# Fitting a nanobody to a ribosomal protein's helical face

The surface this nanobody covers is mostly helical: a patch of nonpolar side chains bordered by arginine, lysine and a few other polar groups. It belongs to a ribosomal protein eL8/eL30/eS12/Gadd45 domain-containing protein from Lactobacillales.

Target sequence: MIEEQKVLNLLGMATRAGKLTTGEDLSLKEIRNQSAKIVIVATDASENTKKKVSDKCSYYEIPFIIHFTRSELSQAIGRERTICTITDKGFGKKFRELLSI

Starting nanobody: QWQLVESGGGLVQAGGSLRLSCTASGFSLAKYYNGWYRQTAGNEREWVAFIFPNGDSVYADSVEGRFTISRDNAKNTVYLQMNSLKPEDTAVYYCAAMTNQFSRRKLKDYWGQGTPVTVSS

Computed backbone of the complex, before any changes:
């Protein structure tokens, strides 16, 4: 079983460290400039959002996963968001380990 | 009463080392995520390092390779070993014990009062 709560806790810590970018425009910017280390998109984000973000992550070779609902992501980070972009390599490594990617 | 107390700050020349300590009373540090932040005048606190319950750590890029966070659960104390200090490391250092549960009626994070560190050139 993926350790779902551990991943959500790690999102909270990345937020407290100032290493979380959210929102489509800012996340796409971090993907294009290679600052993004992993991108998580909510399972209930629109299909347009999922496709746009997935295509950019694939092109720029950024790890990408669709996981957790908007509600779960929002509760973990303390604000209403559908895209969570990790911009720190240490946090990025921890996320990839917990998510097996 | 629950509190965190930092110690170990002071004056040091560039290239020197300091070890900060943060001891909790009234609660167990092991139940929280532990970290260090620092703040210079006129700026927001910036994250320095976290240590996770499993003992793993993450560092801000500006200190990685020079600083080491550790925890001694028996002493209820978290440490920050600061090596190869630079003038830009000058700041007030705060230790924190934090929960990451934003969605519950959360409670509180614990913060120390801060310990000043000055690195002279």
């Amino acid at each position: 079983m993926i350790e779902e709560q551990k991943v959500l806790n790690l999102l909270g810590m990345a937020t407290r460290a100032g290493k979380l970018t959210t929102g489509e425009d800012l996340s796409l910017k971090e993907i294009r400039n290679q600052s993004a280390k992993i991108v998580i998109v909510a399972t209930d984000a629109s299909e347009n959002t999922k496709k746009k973000v997935s295509d950019k992550c694939s092109y720029y070779e950024i790890p990408f996963i669709i996981h957790f609902t908007r509600s779960e992501l929002s509760q973990a980070i303390g604000r209403e968001r559908t895209i969570c972009t990790i911009t720190d390599k240490g946090f990025g490594k921890k996320f990839r380990e917990l998510l097996s990617i | 009463q629950w509190q965190l107390v930092e110690s170990g700050g002071g004056l040091v020349q560039a290239g020197g080392s300091l070890r900060l300590s943060c001891t909790a009373s009234g609660f167990s540090l092991a139940k929280y995520y532990n970290g260090w932040y620092r703040q210079t005048a006129g700026n927001e606190r910036e994250w320095v390092a976290f240590i996770f319950p499993n003992g793993d750590s993450v560092y801000a890029d500006s200190v990685e390779g020079r600083f080491t966070i550790s925890r001694d659960n028996a002493k209820n104390t978290v440490y920050l070993q600061m090596n190869s200090l630079k003038p830009e490391d000058t700041a007030v250092y705060y230790c924190a014990a934090m929960t990451n549960q934003f969605s519950r009626r959360k409670l509180k994070d614990y913060w120390g009062q801060g310990t000043p560190v000055t690195v002279s050139s």

Every structure and outcome here is computed rather than measured, so real binding may differ. Residues are numbered sequentially along each chain, not by an antibody scheme, and CDR1 to CDR3 are the nanobody's variable loops. Each mutant is compared with the parent, the best design so far.

## CDR2 and the nonpolar patch

Problem: Binder Phe50 rests against target Met13, Arg16, Ala17 and Phe91, while binder Asp56 forms a salt bridge with target Lys94. How would p.Phe50Gln/p.Asp56Gln change the predicted interaction?

Solution: It would weaken it greatly in the model, which cannot place the mutant reliably. Giving up both an aromatic ring and a charge pair is a plausible cause.

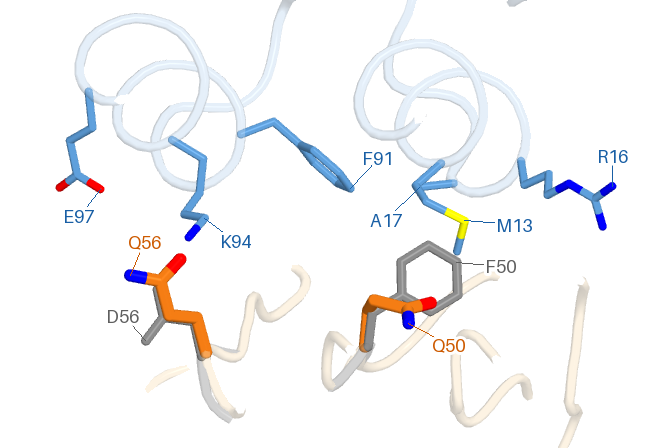
The p.Phe50Gln/p.Asp56Gln mutant is laid onto the parent's pose, with old side chains gray, new ones orange, and target Met13, Arg16, Ala17, Phe91 and Lys94 blue. In every panel, a dashed line is a polar contact in that particular model; the description keeps to bonds found in a majority of the models.

Problem: Beside that same Phe50, binder Val58 touches target Gly90, Phe91 and Lys94. Does p.Phe50Leu/p.Val58Tyr weaken or strengthen predicted binding?

Solution: It is expected to weaken it. Tyr58 reaches target Leu10, Phe91 and Lys94, but Leu50 retains only target Met13. Leucine may be too small to cover the patch, though either edit could be responsible.

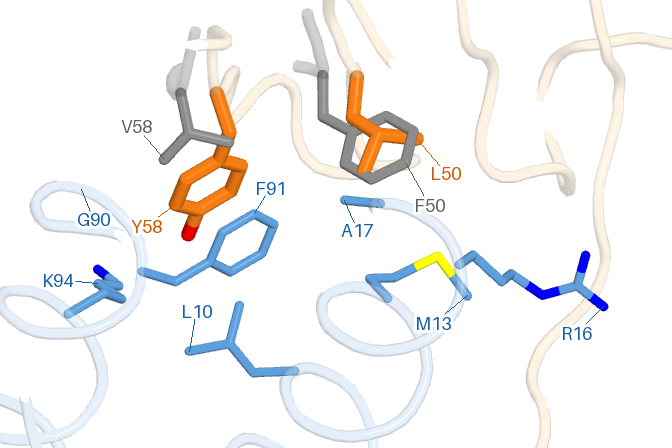
The p.Phe50Leu/p.Val58Tyr edits appear among target Leu10, Met13, Arg16, Ala17, Gly90, Phe91 and Lys94.

## CDR3 and the target's Arg16

Problem: Binder Lys108 has no consistent contact with the target. Up, down or flat: how does p.Lys108Asp affect predicted binding?

Solution: Flat, by prediction, so the parent stays. Aspartate finds no partner either, which probably explains why the charge reversal is tolerated.

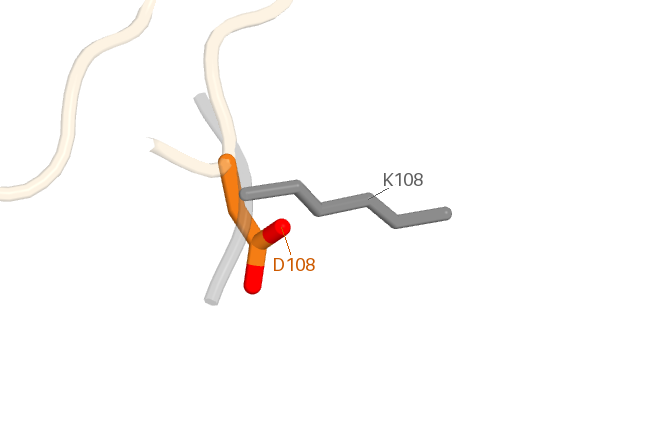
The p.Lys108Asp edit has no target residue near enough to draw.

Problem: Binder Phe102 lies against target Gly12, Ala76, Ile77 and Gly78, while binder Leu107 has no regular target partner. Should I prioritize p.Phe102Pro/p.Leu107Gly when choosing binders to make?

Solution: Yes, predicted binding rises, and both edits carry forward. Pro102 only grazes target Gly12, Thr15, Arg16, Ala76 and Ile77, so contacts do not explain the gain. Rigid proline and flexible glycine may together favor a more suitable loop shape.

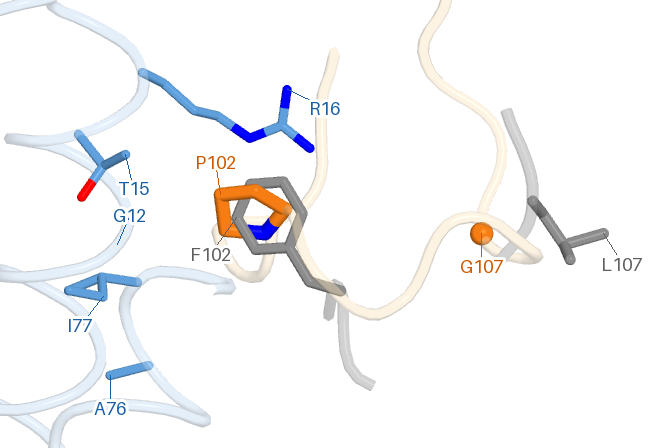
For p.Phe102Pro/p.Leu107Gly, the old binder overlays the new pose beside target Gly12, Thr15, Arg16, Ala76 and Ile77.

Problem: Binder Met98 nestles against target Met13 and Arg16. Is p.Met98Glu predicted to outperform the parent?

Solution: No, its modelled binding is far weaker. Glutamate keeps both contacts and adds a salt bridge to target Arg16, but that arginine loses binder Phe50 and its backbone hydrogen bond with binder Tyr37. Burying a charge and disturbing these neighbors probably cost more than the bridge returns.

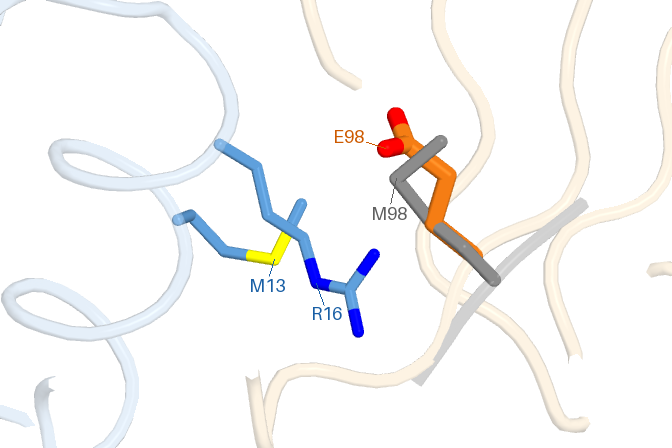
The p.Met98Glu edit sits beside target Met13 and Arg16.

## The loops around the target's Met13 and Arg16

Problem: Binder Tyr33 touches target Met13, and binder Pro102 skims the surface around target Gly12 and Ala76. Rank p.Tyr33Trp/p.Pro102Asn against the parent: which is expected to bind more strongly?

Solution: The parent, by a wide predicted margin. Trp33 meets target Asn9 and Met13, while Asn102 brushes target Gln5, Gln75 and Ala76. Extra bulk or the loss of proline's stiffness could be to blame.

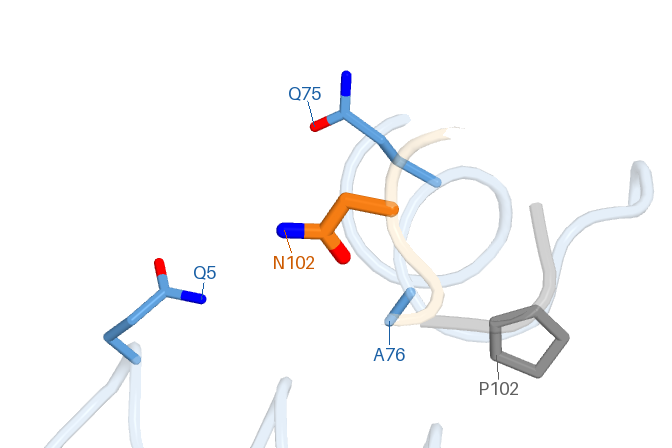
For p.Pro102Asn, the old binder overlays the new pose near target Gln5, Gln75 and Ala76.

Problem: Binder Phe52 covers target Leu10 and Met13, and binder Thr99 hydrogen-bonds through its backbone to target Arg16. How would p.Phe52Asn/p.Thr99Ser change the modelled interaction?

Solution: It is predicted to weaken it sharply. Asn52 makes only glancing contact with target Met13, as does Ser99 with target Arg16. A small polar residue probably covers the nonpolar surface poorly, although the edits are not separated.

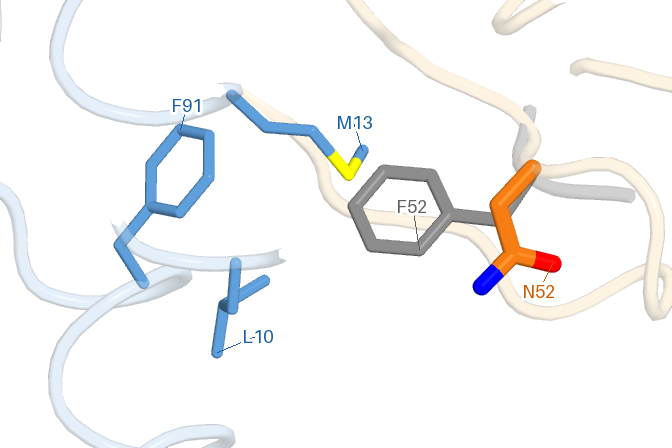
The p.Phe52Asn edit is shown with target Leu10, Met13 and Phe91.

Problem: Binder Ser103 lightly touches target Gln75. Does p.Ser103Gln weaken or strengthen predicted binding?

Solution: Neither; the prediction holds steady and the parent stays. Gln103 brushes target Gly78 instead, apparently trading one marginal contact for another.

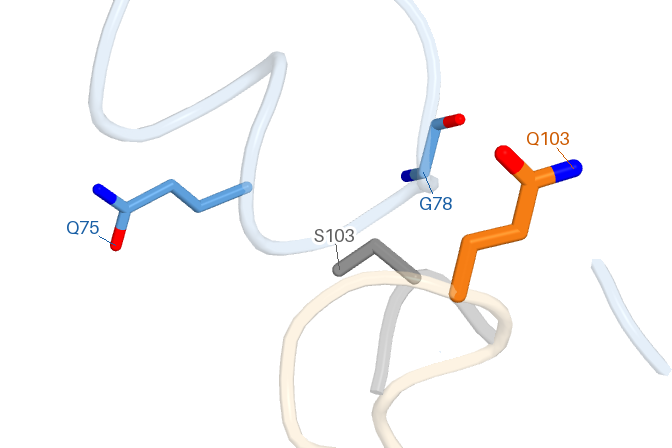
The p.Ser103Gln edit appears with target Gln75 and Gly78.

Problem: Binder Ser57 grazes target Lys94, and binder Asp109 forms a salt bridge with target Arg16. Does p.Ser57Gly/p.Asp109Gly send predicted binding up, down or leave it flat?

Solution: Down, and steeply, in the model. Neither glycine holds on to the target. The lost charge pair is the likelier cause, though a looser backbone may contribute.

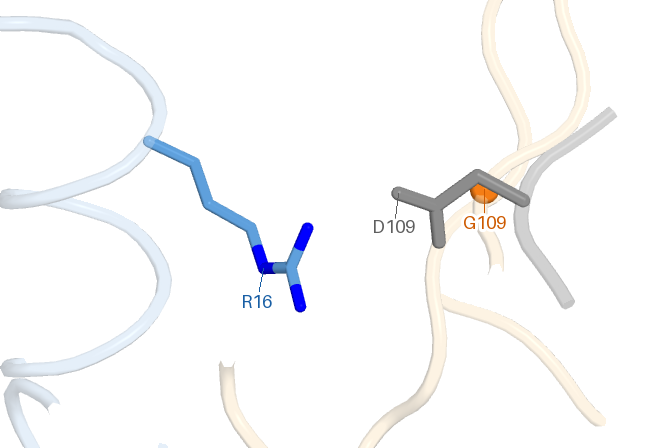
The p.Asp109Gly edit is drawn with target Arg16.

Problem: Binder Tyr33 leans on target Met13, while binder Gln101 just reaches target Arg16. Should I prioritize p.Tyr33Arg/p.Gln101Tyr?

Solution: No, expected binding falls a long way. Arg33 still touches target Met13, and Tyr101 gains a backbone hydrogen bond to target Arg16, so the contacts give no clear reason. A new positive charge may be unwelcome near the target's arginine.

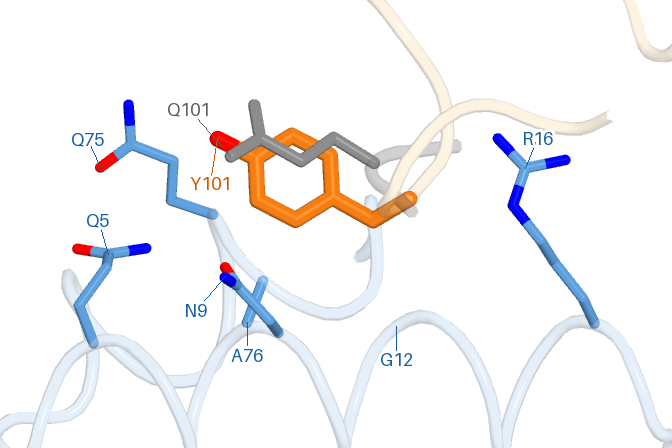
The p.Gln101Tyr edit appears among target Gln5, Asn9, Gly12, Arg16, Gln75 and Ala76.

Problem: Binder Ala30 makes no lasting target contact, while binder Thr99 has its backbone hydrogen bond to target Arg16. Is p.Ala30Gly/p.Thr99Pro predicted to outperform the parent?

Solution: Yes, computed binding improves, and this mutant becomes the parent. Pro99 only brushes target Arg16, but binder Phe52 gains target Lys94, binder Pro102 gains target Met13, and binder Ser103 hydrogen-bonds to target Gln5. Proline may hold CDR3 in a useful shape, though Gly30 could share the credit.

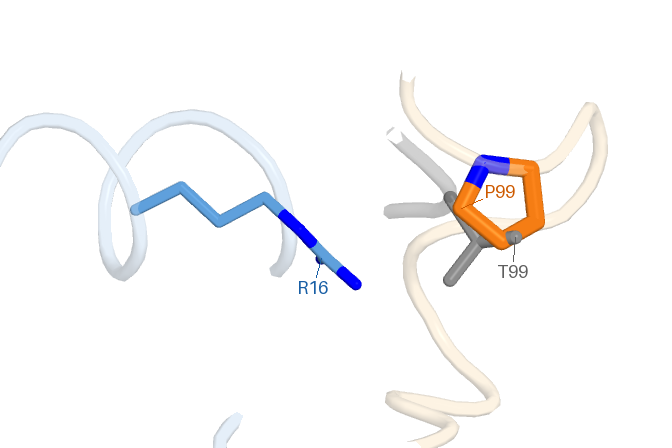
The p.Thr99Pro edit sits beside target Arg16.

Problem: Binder Tyr33 touches target Met13, and binder Arg105 hydrogen-bonds to the backbone of target Ile77. Which ranks higher for predicted binding, p.Tyr33Leu/p.Arg105Gly or the parent?

Solution: The parent is predicted to bind far more strongly. Leu33 keeps target Met13, but binder Phe50 and Met98 lose it, and Gly105 has no partner. The edits may unsettle the central packing while freeing a CDR3 tether.

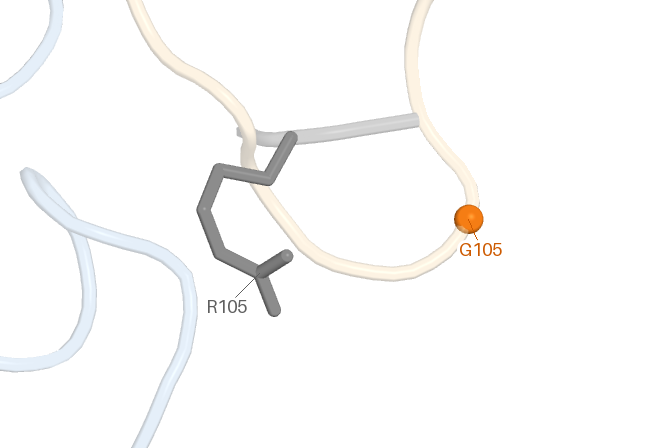
For p.Arg105Gly, the old binder overlays the new pose, with no target residue close enough to draw.

## CDR3 and its neighbors along the target helix

Problem: Binder Asp109 both lies against target Arg16 and pairs with its charge. How would p.Asp109Glu change the predicted interaction?

Solution: It would weaken it greatly, according to the model. The salt bridge survives, but the close packing goes. Binder Pro102 also loses target Asn9 and Met13, and binder Ser103 loses its hydrogen bond to target Gln5. One extra carbon seems enough to shift the loop.

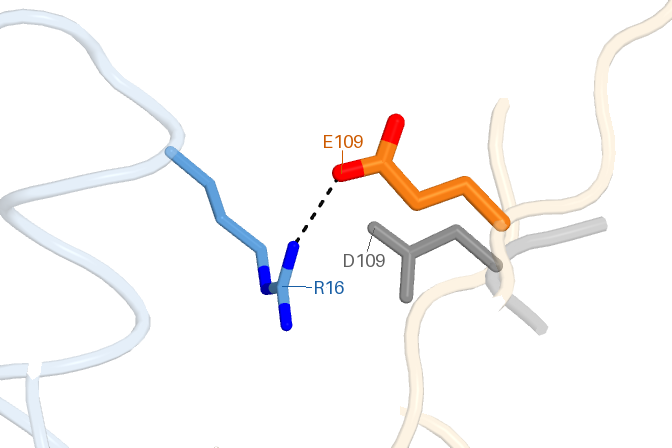
The p.Asp109Glu edit is shown with target Arg16.

Problem: Binder Ser103 now hydrogen-bonds to target Gln5 and Asn9 and touches target Leu8 and Ala76, while binder Arg105 holds the backbone of target Ile77. Should I prioritize p.Ser103Phe/p.Arg105Ser?

Solution: No, predicted binding falls. Phe103 spreads over target Gly12, Thr15, Arg16 and Ala76 through Gly78, while Ser105 finds no partner. The new packing apparently fails to repay the lost hydrogen bonds.

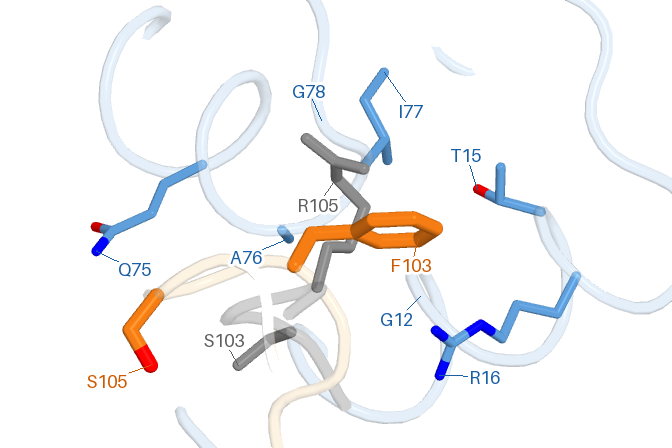
For p.Ser103Phe/p.Arg105Ser, the old binder overlays the new pose near target Gly12, Thr15, Arg16 and Gln75 through Gly78.

Problem: Binder Phe50 and Met98 share target Met13 and Arg16, with the ring also covering target Ala17 and Phe91. Is p.Phe50Met/p.Met98Leu expected to outperform the parent?

Solution: No, it underperforms badly in the prediction. Leu98 keeps both partners, but Met50 lets go of target Arg16 and Ala17. A flexible chain is probably a poor substitute for the flat ring, though leucine's branching may also matter.

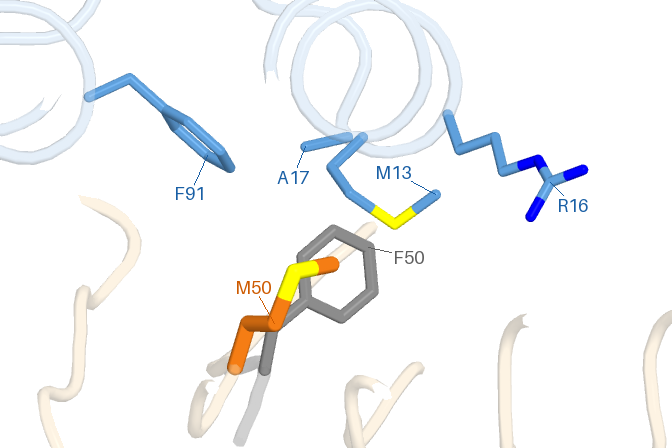
The p.Phe50Met edit appears with target Met13, Arg16, Ala17 and Phe91.

Problem: Binder Tyr33 rests on target Met13, and binder Arg104 skims target Gln75. Ranked against the parent, where does p.Tyr33Ile/p.Arg104Lys stand in predicted binding?

Solution: The parent is modelled as much stronger. Ile33 retains target Met13, and Lys104 makes no consistent contact. Binder Phe50 loses target Arg16, while binder Ser103 loses target Leu8 and its hydrogen bond to target Gln5. Tyrosine's shape may help position the surrounding loops.

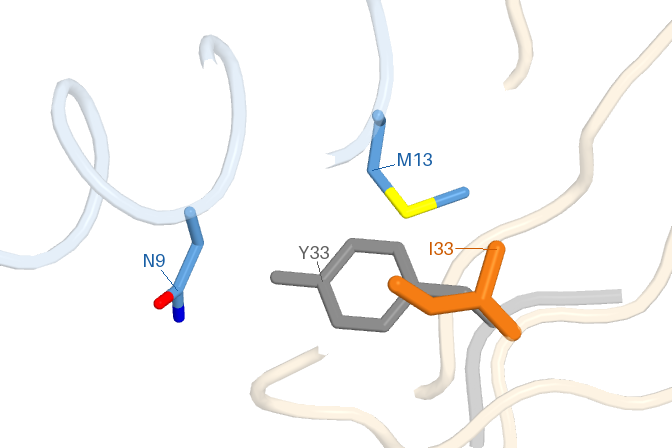
The p.Tyr33Ile edit is drawn with target Asn9 and Met13.

Problem: Binder Met98 touches target Met13 and Arg16, while binder Ser103 engages target Gln5, Leu8, Asn9 and Ala76. How would p.Met98Gly/p.Ser103Arg change the modelled interaction?

Solution: It is expected to weaken it severely. Neither new residue keeps hold of the target. Glycine probably leaves a gap, and arginine may be too long for serine's niche.

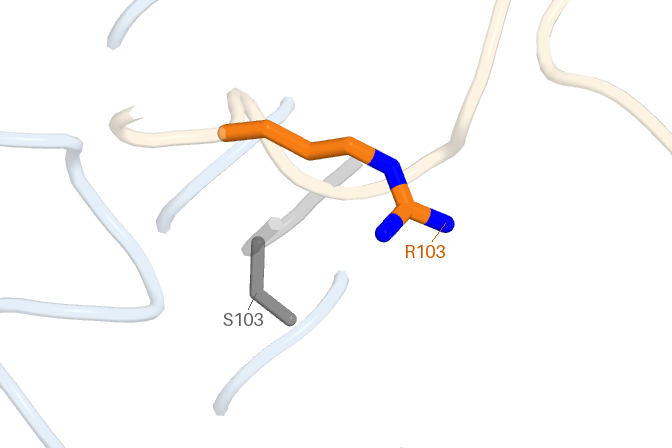
For p.Ser103Arg, the old binder overlays the new pose, with no target residue within drawing range.

## CDR2 beside the target's Phe91

Problem: Binder Val58 sits against target Phe91 and Lys94. Does p.Val58Leu weaken or strengthen predicted binding?

Solution: It strengthens it in the model, and the edit is kept. Leu58 touches target Gly90 and Phe91, giving up target Lys94. The slightly longer nonpolar side chain probably fits the start of this helix more snugly.

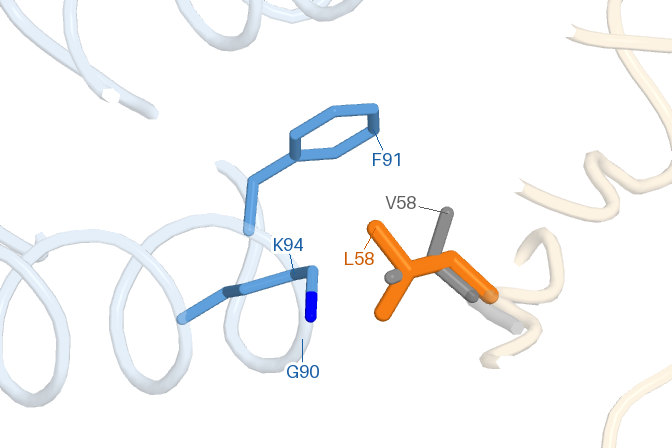
The p.Val58Leu edit appears with target Gly90, Phe91 and Lys94.

## The whole interface

The best design overall carries p.Ala30Gly/p.Val58Leu/p.Thr99Pro/p.Phe102Pro/p.Leu107Gly. It has a confidently modelled interface and is predicted to bind far better than the starting nanobody.

Final sequence: QWQLVESGGGLVQAGGSLRLSCTASGFSLGKYYNGWYRQTAGNEREWVAFIFPNGDSLYADSVEGRFTISRDNAKNTVYLQMNSLKPEDTAVYYCAAMPNQPSRRKGKDYWGQGTPVTVSS

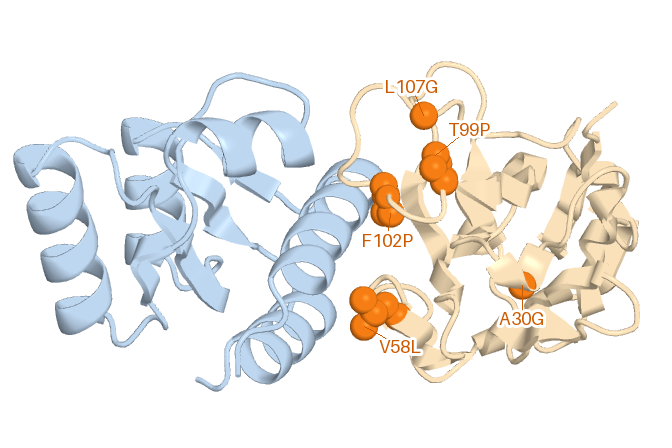
The final complex shows the target in pale blue and the binder in pale orange, with side chains that differ from the start as orange spheres.

The predictions favor broad nonpolar cover over target Leu10, Met13, Ala17 and Phe91. The binder supplies it with aromatic Tyr33, Trp47, Phe50 and Phe52, joined by Met98 and Leu58. Of the retained edits, only Leu58 shows its benefit in isolation.

Around that core, they favor precisely placed polar groups. Target Arg16 pairs with the short acid of binder Asp109, and its backbone hydrogen-bonds to binder Tyr37. Binder Asp56 pairs with target Lys94, and the small binder Ser103 reaches target Gln5 and Asn9. Prolines at binder positions 99 and 102, each introduced alongside a glycine elsewhere, seem to give CDR3 a suitable shape.

The predictions argue against putting an acid at binder position 98 or lengthening or removing the one at 109. Every mutant that replaces binder Tyr33, Phe50 or Phe52 also fares worse, though always with a second edit. On this surface, an added salt bridge or a larger contact is not expected to help if it disturbs the fit around target Met13 and Arg16.